Client: My target is the Streptomyces protein kilB: MNQLWASLIGVVLGGGMSYLAQLTTARQAARTEDKRQATQLAEARRAERLDVIREFIQLAQQGIRLAEERYEALDWSSGRTPEWLAAERALVERLWICERMILVLIGPKLYQLAWDYASAVHHVLWEDLGEPEAAWNHLRGPMNIFLNAAHEKLG

My starting design is a 90-residue minibinder: GKERAQRERVREIRAFQREVRRKAREYAAGANPEDAEQIRSFAKRFIARMDRQIAMVRKPEITEDDIELLRLAARNALDYFLDFLESLAS

Where does it sit?

Consultant: Its second and third helices cover a mostly helical target surface, including Trp96, Tyr111, Trp115, Trp126 and the charged Arg100 and Asp116. Every structure and binding outcome here is a computational prediction, not a measurement.

Client: Binder Arg49 rests against target Trp115 and Ser119. Is the Arg49His variant better or worse than the start?

Consultant: Neither; it is predicted to be equivalent, so the start remains the parent sequence. Histidine keeps both contacts, which may explain the tolerance, although binder Leu88 leaves target Pro108.

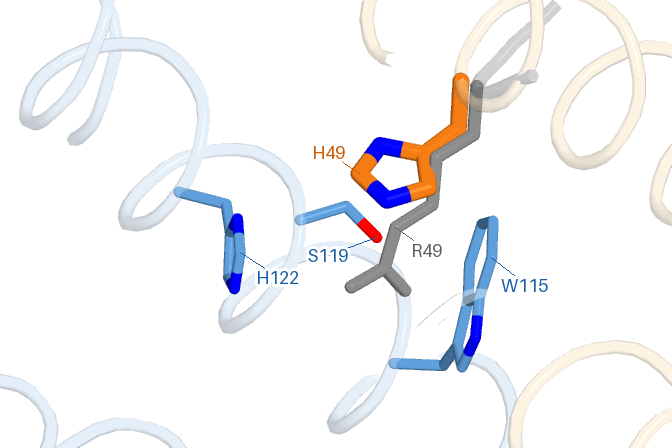
Arg49His beside target Trp115, Ser119 and His122, with the old side chain gray, the new one orange and target residues blue. Throughout, dashed lines are the polar contacts of just the one model drawn; the description keeps to bonds found in a majority of the models.

Client: Binder Phe42 contacts target Tyr111, Gln112 and Trp115. How's binding affected by Phe42Leu?

Consultant: Negatively, in the prediction. No reliable bound arrangement emerges. Leucine may be too small to span the three residues as the ring does.

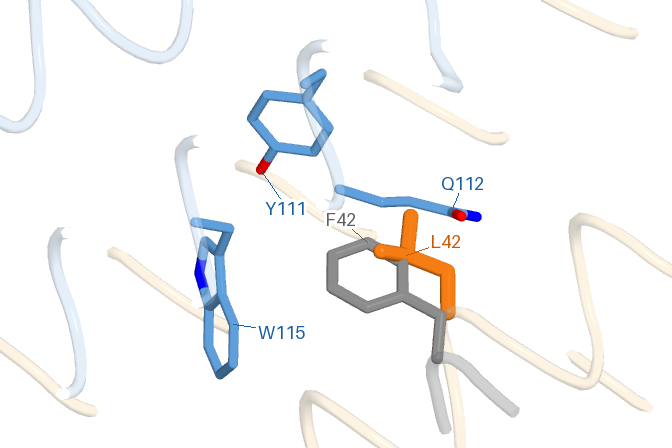
Phe42Leu beside target Tyr111, Gln112 and Trp115.

Client: Binder Arg49 meets target Trp115 and Ser119, and binder Leu70 meets target Trp126. Does Arg49Gln with Leu70Arg make a better or worse binder?

Consultant: A worse one, as modelled, with no dependable placement. Putting a charge at a hydrophobic contact could be costly, but neither mutation is isolated.

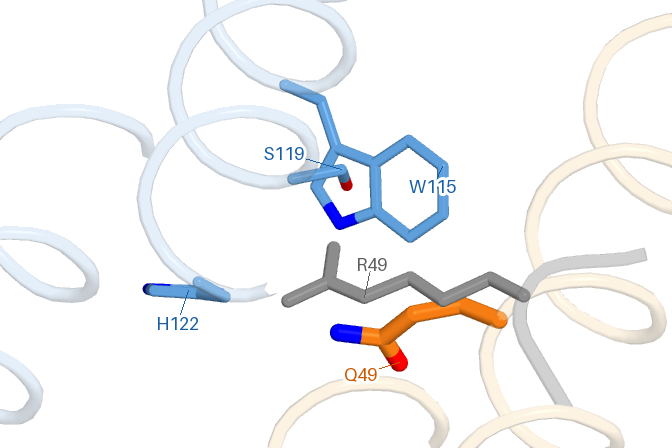
Arg49Gln beside target Trp115, Ser119 and His122.

Client: Binder Leu69 touches target Arg89 and Trp126, while binder Phe84 covers target Pro108, Tyr111 and Gln112. Is Leu69Lys with Phe84Met worth synthesizing for tighter binding?

Consultant: No, it is predicted to bind worse. The complex is too uncertain to read contacts from; either mutation might disturb hydrophobic packing.

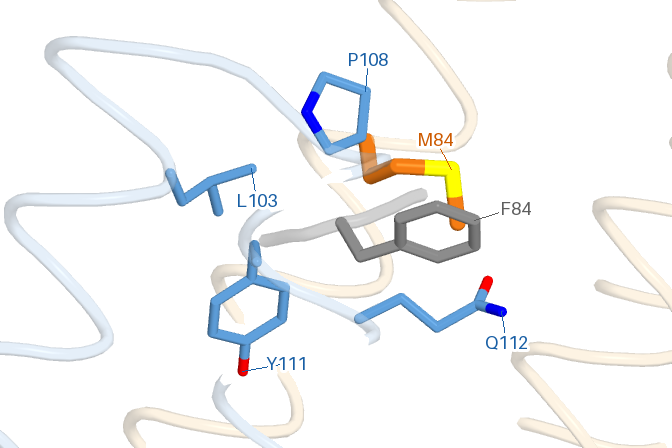
Phe84Met beside target Leu103, Pro108, Tyr111 and Gln112.

Client: How would Leu69Tyr, at that same contact with target Arg89 and Trp126, change the interaction?

Consultant: It is predicted to strengthen it greatly, and this becomes the parent sequence. Tyrosine keeps both partners and reaches target Trp96, while binder Asp66 gains a salt bridge to target Arg89. In this background, the ring plausibly fills the space better.

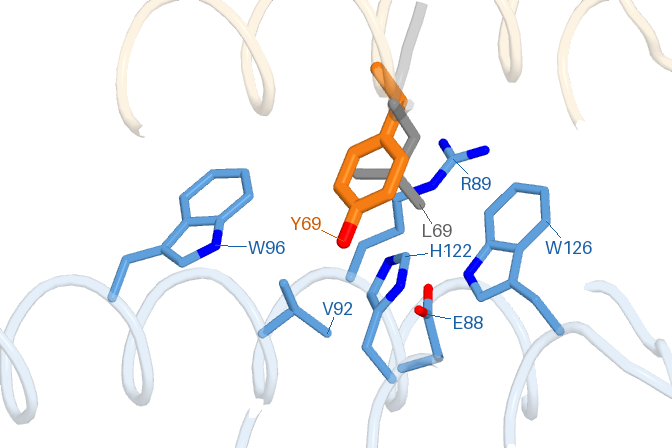
Leu69Tyr beside target Arg89, Trp96 and Trp126.

Client: Returning to binder Arg49, against target Trp115 and Ser119, is Arg49Phe better or worse than the parent sequence?

Consultant: It is computed to be equivalent and is not kept. Phenylalanine contacts only Trp115, suggesting that the Ser119 contact is dispensable.

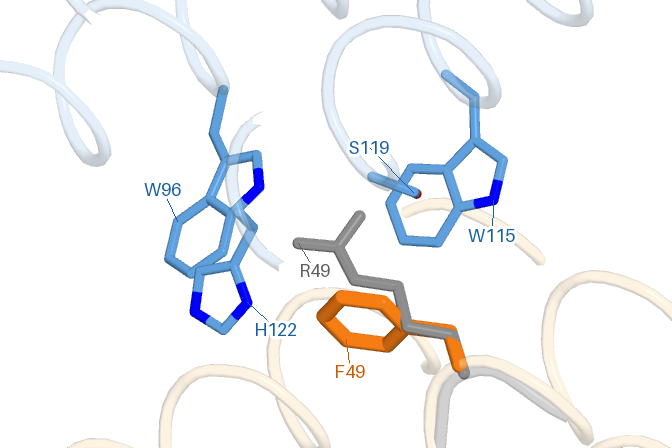
Arg49Phe beside target Trp96, Trp115, Ser119 and His122.

Client: Binder Ser87 only grazes target Leu103 and Pro108. How's binding affected by combining Ser87Val with Arg49Phe?

Consultant: Positively, by prediction, and both enter the parent sequence. Val87 settles against target Leu103, Phe49 meets target Trp115 and His122, and binder Tyr69 hydrogen-bonds to target Glu88. Since Arg49Phe alone is neutral, the gain probably comes from valine suiting its nonpolar neighbour, alone or together with Phe49.

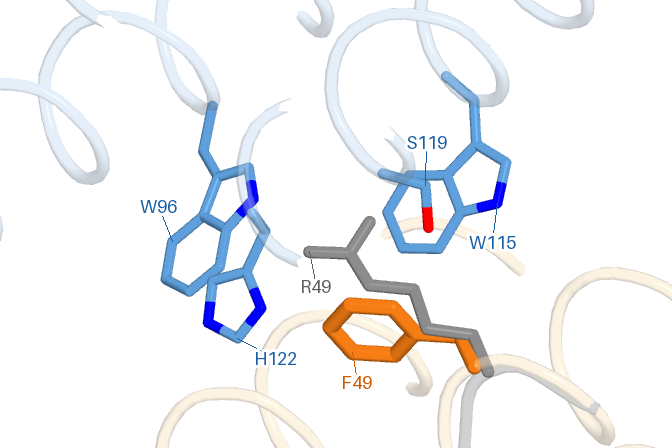
Arg49Phe with target Trp96, Trp115, Ser119 and His122.

Client: Binder Phe49 now touches target Trp115 and His122, and binder Asn76 touches target Trp96. Does Phe49Leu with Asn76Gly make a better or worse binder?

Consultant: A far worse one, as predicted. Leucine retains only Trp115, glycine has no steady contact, and binder Tyr69 and Tyr80 lose their hydrogen bonds to the target. Reduced packing or a helix loosened by glycine could be responsible.

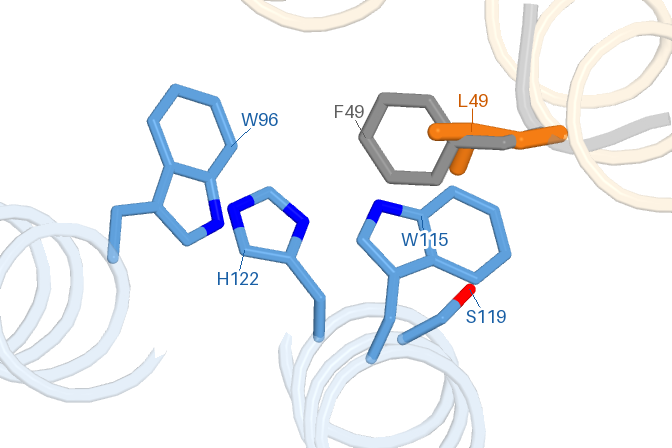
Phe49Leu beside target Trp96, Trp115 and His122.

Client: Binder Ala77, like Phe49, lies against target Trp115. Is Phe49Ile with Ala77Tyr worth synthesizing?

Consultant: No, its expected binding is far worse. Both new residues touch Trp115, and Ile49 trades target His122 for Ser119. Binder Tyr80 loses its hydrogen bond to the backbone of target Trp96. Crowding by the new tyrosine is possible, but isoleucine may contribute.

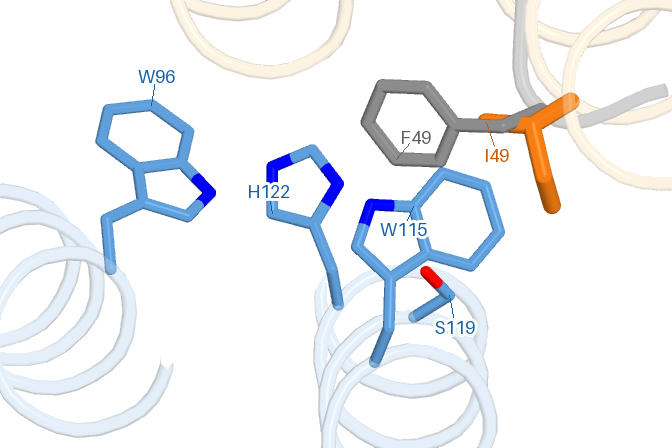
Phe49Ile beside target Trp115, Ser119 and His122.

Client: Binder Met56 touches target Trp126. Binder Tyr80 lies against target Trp96 and Arg100 and makes that backbone bond. How would Met56Arg with Tyr80Gly change the interaction?

Consultant: It would strengthen it, the predictions say, and both join the parent sequence. Arg56 keeps Trp126, hydrogen-bonds to target His122 and forms a salt bridge with target Glu127. Gly80 makes little contact, but binder Asn76 and Asp83 engage target Arg100 more fully. These gains may outweigh the lost ring, though neither mutation can be credited alone.

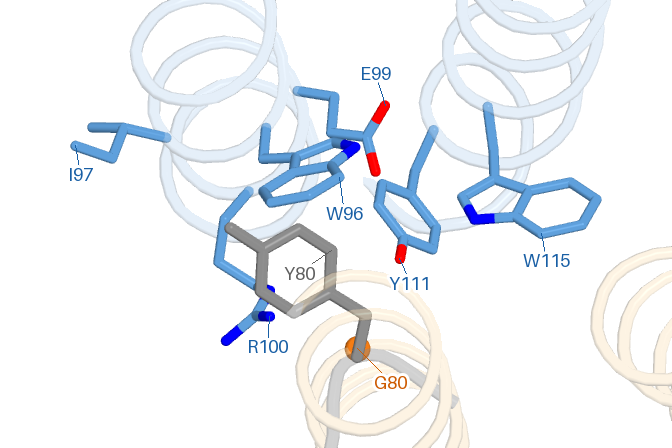
Tyr80Gly beside target Trp96, Arg100 and Tyr111.

Client: Binder Tyr69 contacts target Glu88, Arg89 and Trp126; binder Asn76 contacts target Trp96 and Arg100. Is Tyr69Phe with Asn76Asp better or worse than the parent sequence?

Consultant: It is modelled as equivalent, so neither is kept. Phe69 lacks the Glu88 hydrogen bond and sits against target Arg89, Val92 and Trp96. Asp76 forms a salt bridge with Arg100 but approaches negatively charged target Glu99, so gains and losses may cancel.

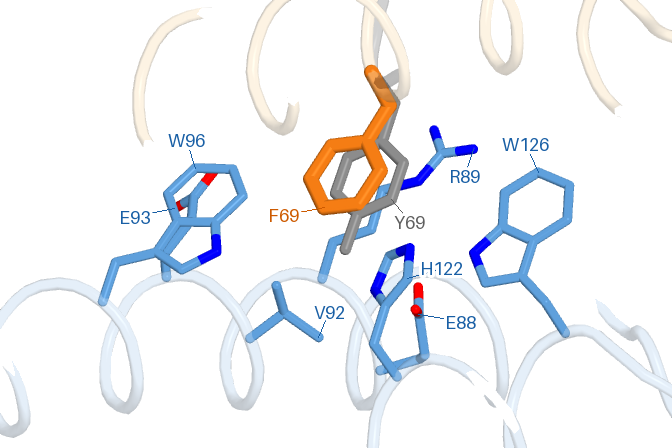
Tyr69Phe beside target Glu88, Arg89, Val92 and Trp96.

Client: Binder Arg45 forms a salt bridge with target Asp116, while binder Gly80 skims target Arg100, Leu103 and Tyr111. How's binding affected by Arg45Trp with Gly80Trp?

Consultant: Very negatively, by prediction, and no trustworthy complex emerges. Losing the salt bridge or accommodating two bulky rings could explain it.

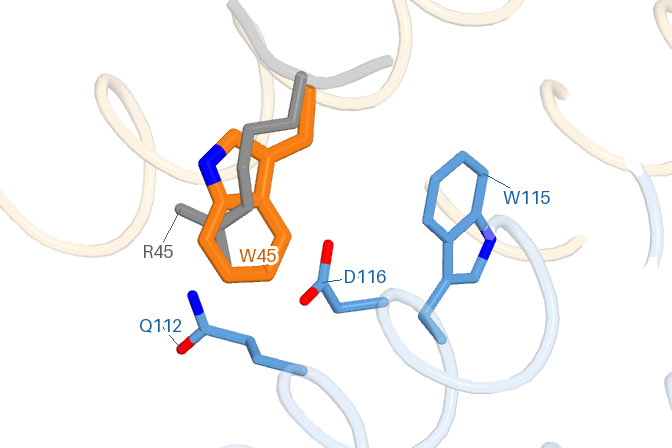
Arg45Trp beside target Gln112, Trp115 and Asp116.

Client: Binder Arg52 and Phe81 only brush target His123 and Tyr111, respectively. Does Arg52Lys with Phe81Asp make a better or worse binder?

Consultant: A much worse one, as computed, without a reliable placement. Such faint contacts don't explain it; perhaps aspartate disrupts the binder's own hydrophobic core.

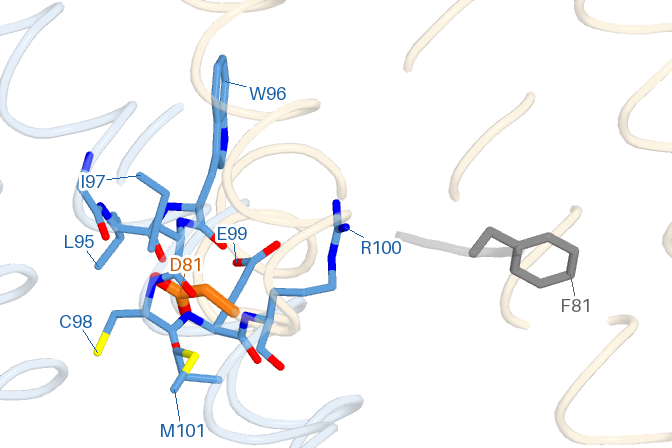
Phe81Asp laid onto the parent sequence's pose, with target Trp96, Glu99 and Arg100.

Client: Binder Phe46 rests on target Trp115, and binder Gln53 scarcely reaches target His122. Is Phe46Ile with Gln53Tyr worth synthesizing?

Consultant: Probably not; predicted binding looks unchanged, and the parent sequence stays. Ile46 keeps Trp115. Tyr53 lies against His122 and hydrogen-bonds to it, while binder Phe49 shifts from His122 to target Ser119, so one contact may simply replace another.

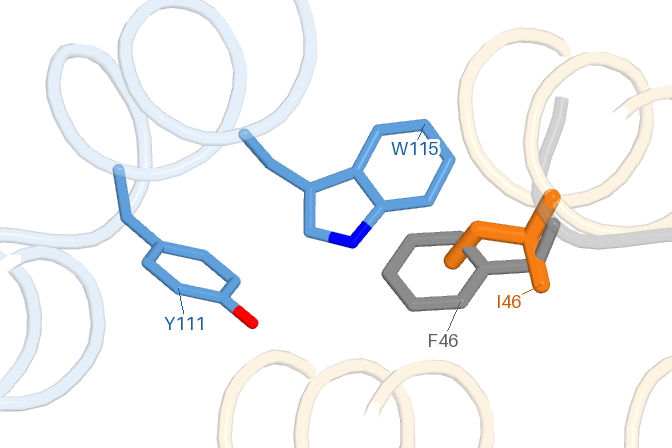
Phe46Ile beside target Tyr111 and Trp115.

Client: Binder Asp66 pairs with target Arg80 and Arg89, and binder Tyr69 contacts target Glu88, Arg89 and Trp126. How would Asp66Glu with Tyr69Leu change the interaction?

Consultant: The prediction is little change, so neither is kept. Glu66 retains the Arg80 salt bridge, and both new residues touch target Leu85 and Trp126. That packing may offset the lost ring, suggesting that tyrosine's advantage depends on its surroundings.

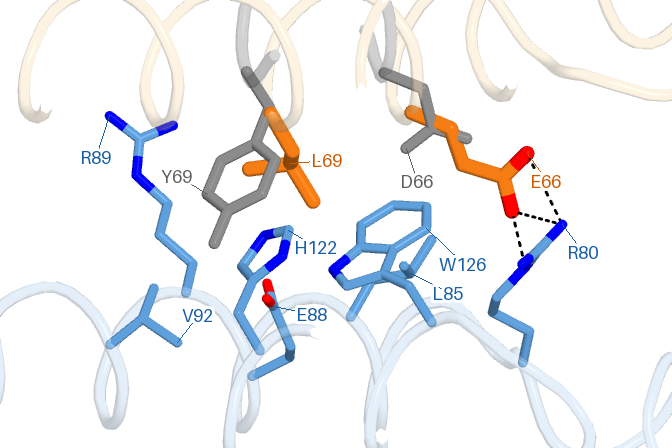
Tyr69Leu and Asp66Glu beside target Arg80, Leu85, Arg89 and Trp126.

Client: Besides those two arginines, binder Asp66 touches target Trp126. Is Asp66Tyr better or worse than the parent sequence?

Consultant: It is predicted to be worse. Tyrosine keeps Trp126 but loses both salt bridges, and binder Phe46, Tyr69 and Leu70 each lose a contact, despite gains elsewhere. Negative charge probably matters here.

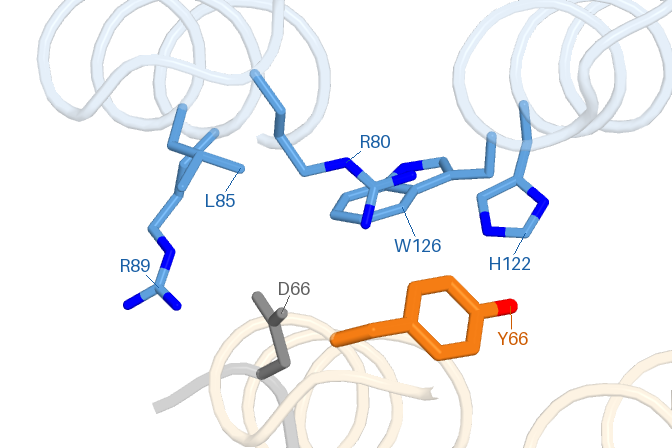
Asp66Tyr beside target Arg80, Arg89 and Trp126.

Client: Which design is best overall?

Consultant: The one carrying Arg49Phe, Met56Arg, Leu69Tyr, Tyr80Gly and Ser87Val. Its interface is confidently modelled, and its predicted binding is far better than the start's: GKERAQRERVREIRAFQREVRRKAREYAAGANPEDAEQIRSFAKRFIAFMDRQIARVRKPEITEDDIEYLRLAARNALDGFLDFLEVLAS

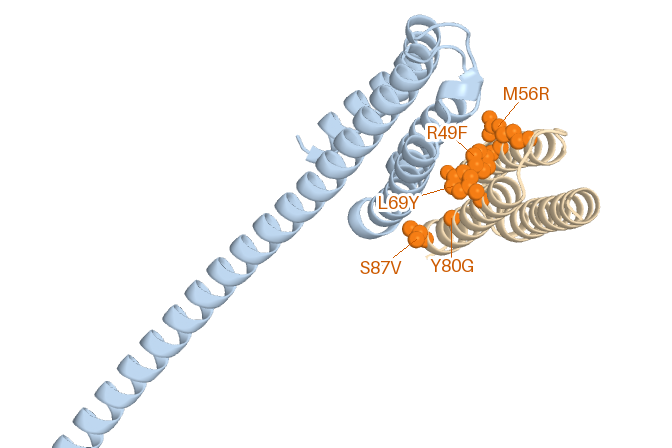
The final complex, with the target pale blue, the binder pale orange and side chains that differ from the start as orange spheres.

Client: What does this target want from a binder?

Consultant: The predictions favor hydrophobic cover for its aromatic surface: binder Phe42 and Phe84 around target Tyr111, Phe46 and Phe49 on target Trp115, and Tyr69 and Leu70 on target Trp126, plus a small nonpolar Val87 by target Leu103. Binder positions 46, 49 and 69 accept alternatives in some backgrounds.

They also favor complementary charges: an acid at binder position 66 facing target Arg80, Asp83 facing target Arg100, and binder Arg45 and Arg56 facing target Asp116 and Glu127. Binder Asn76 adds hydrogen bonds, and position 80 needs no ring when Arg56 is present.

They disfavor leucine at binder position 42 and tyrosine at 66. On the weaker evidence of paired mutations, they also argue against new charges at 69, 70 or 81, glycine at 76, and bulky rings at 45 or 77.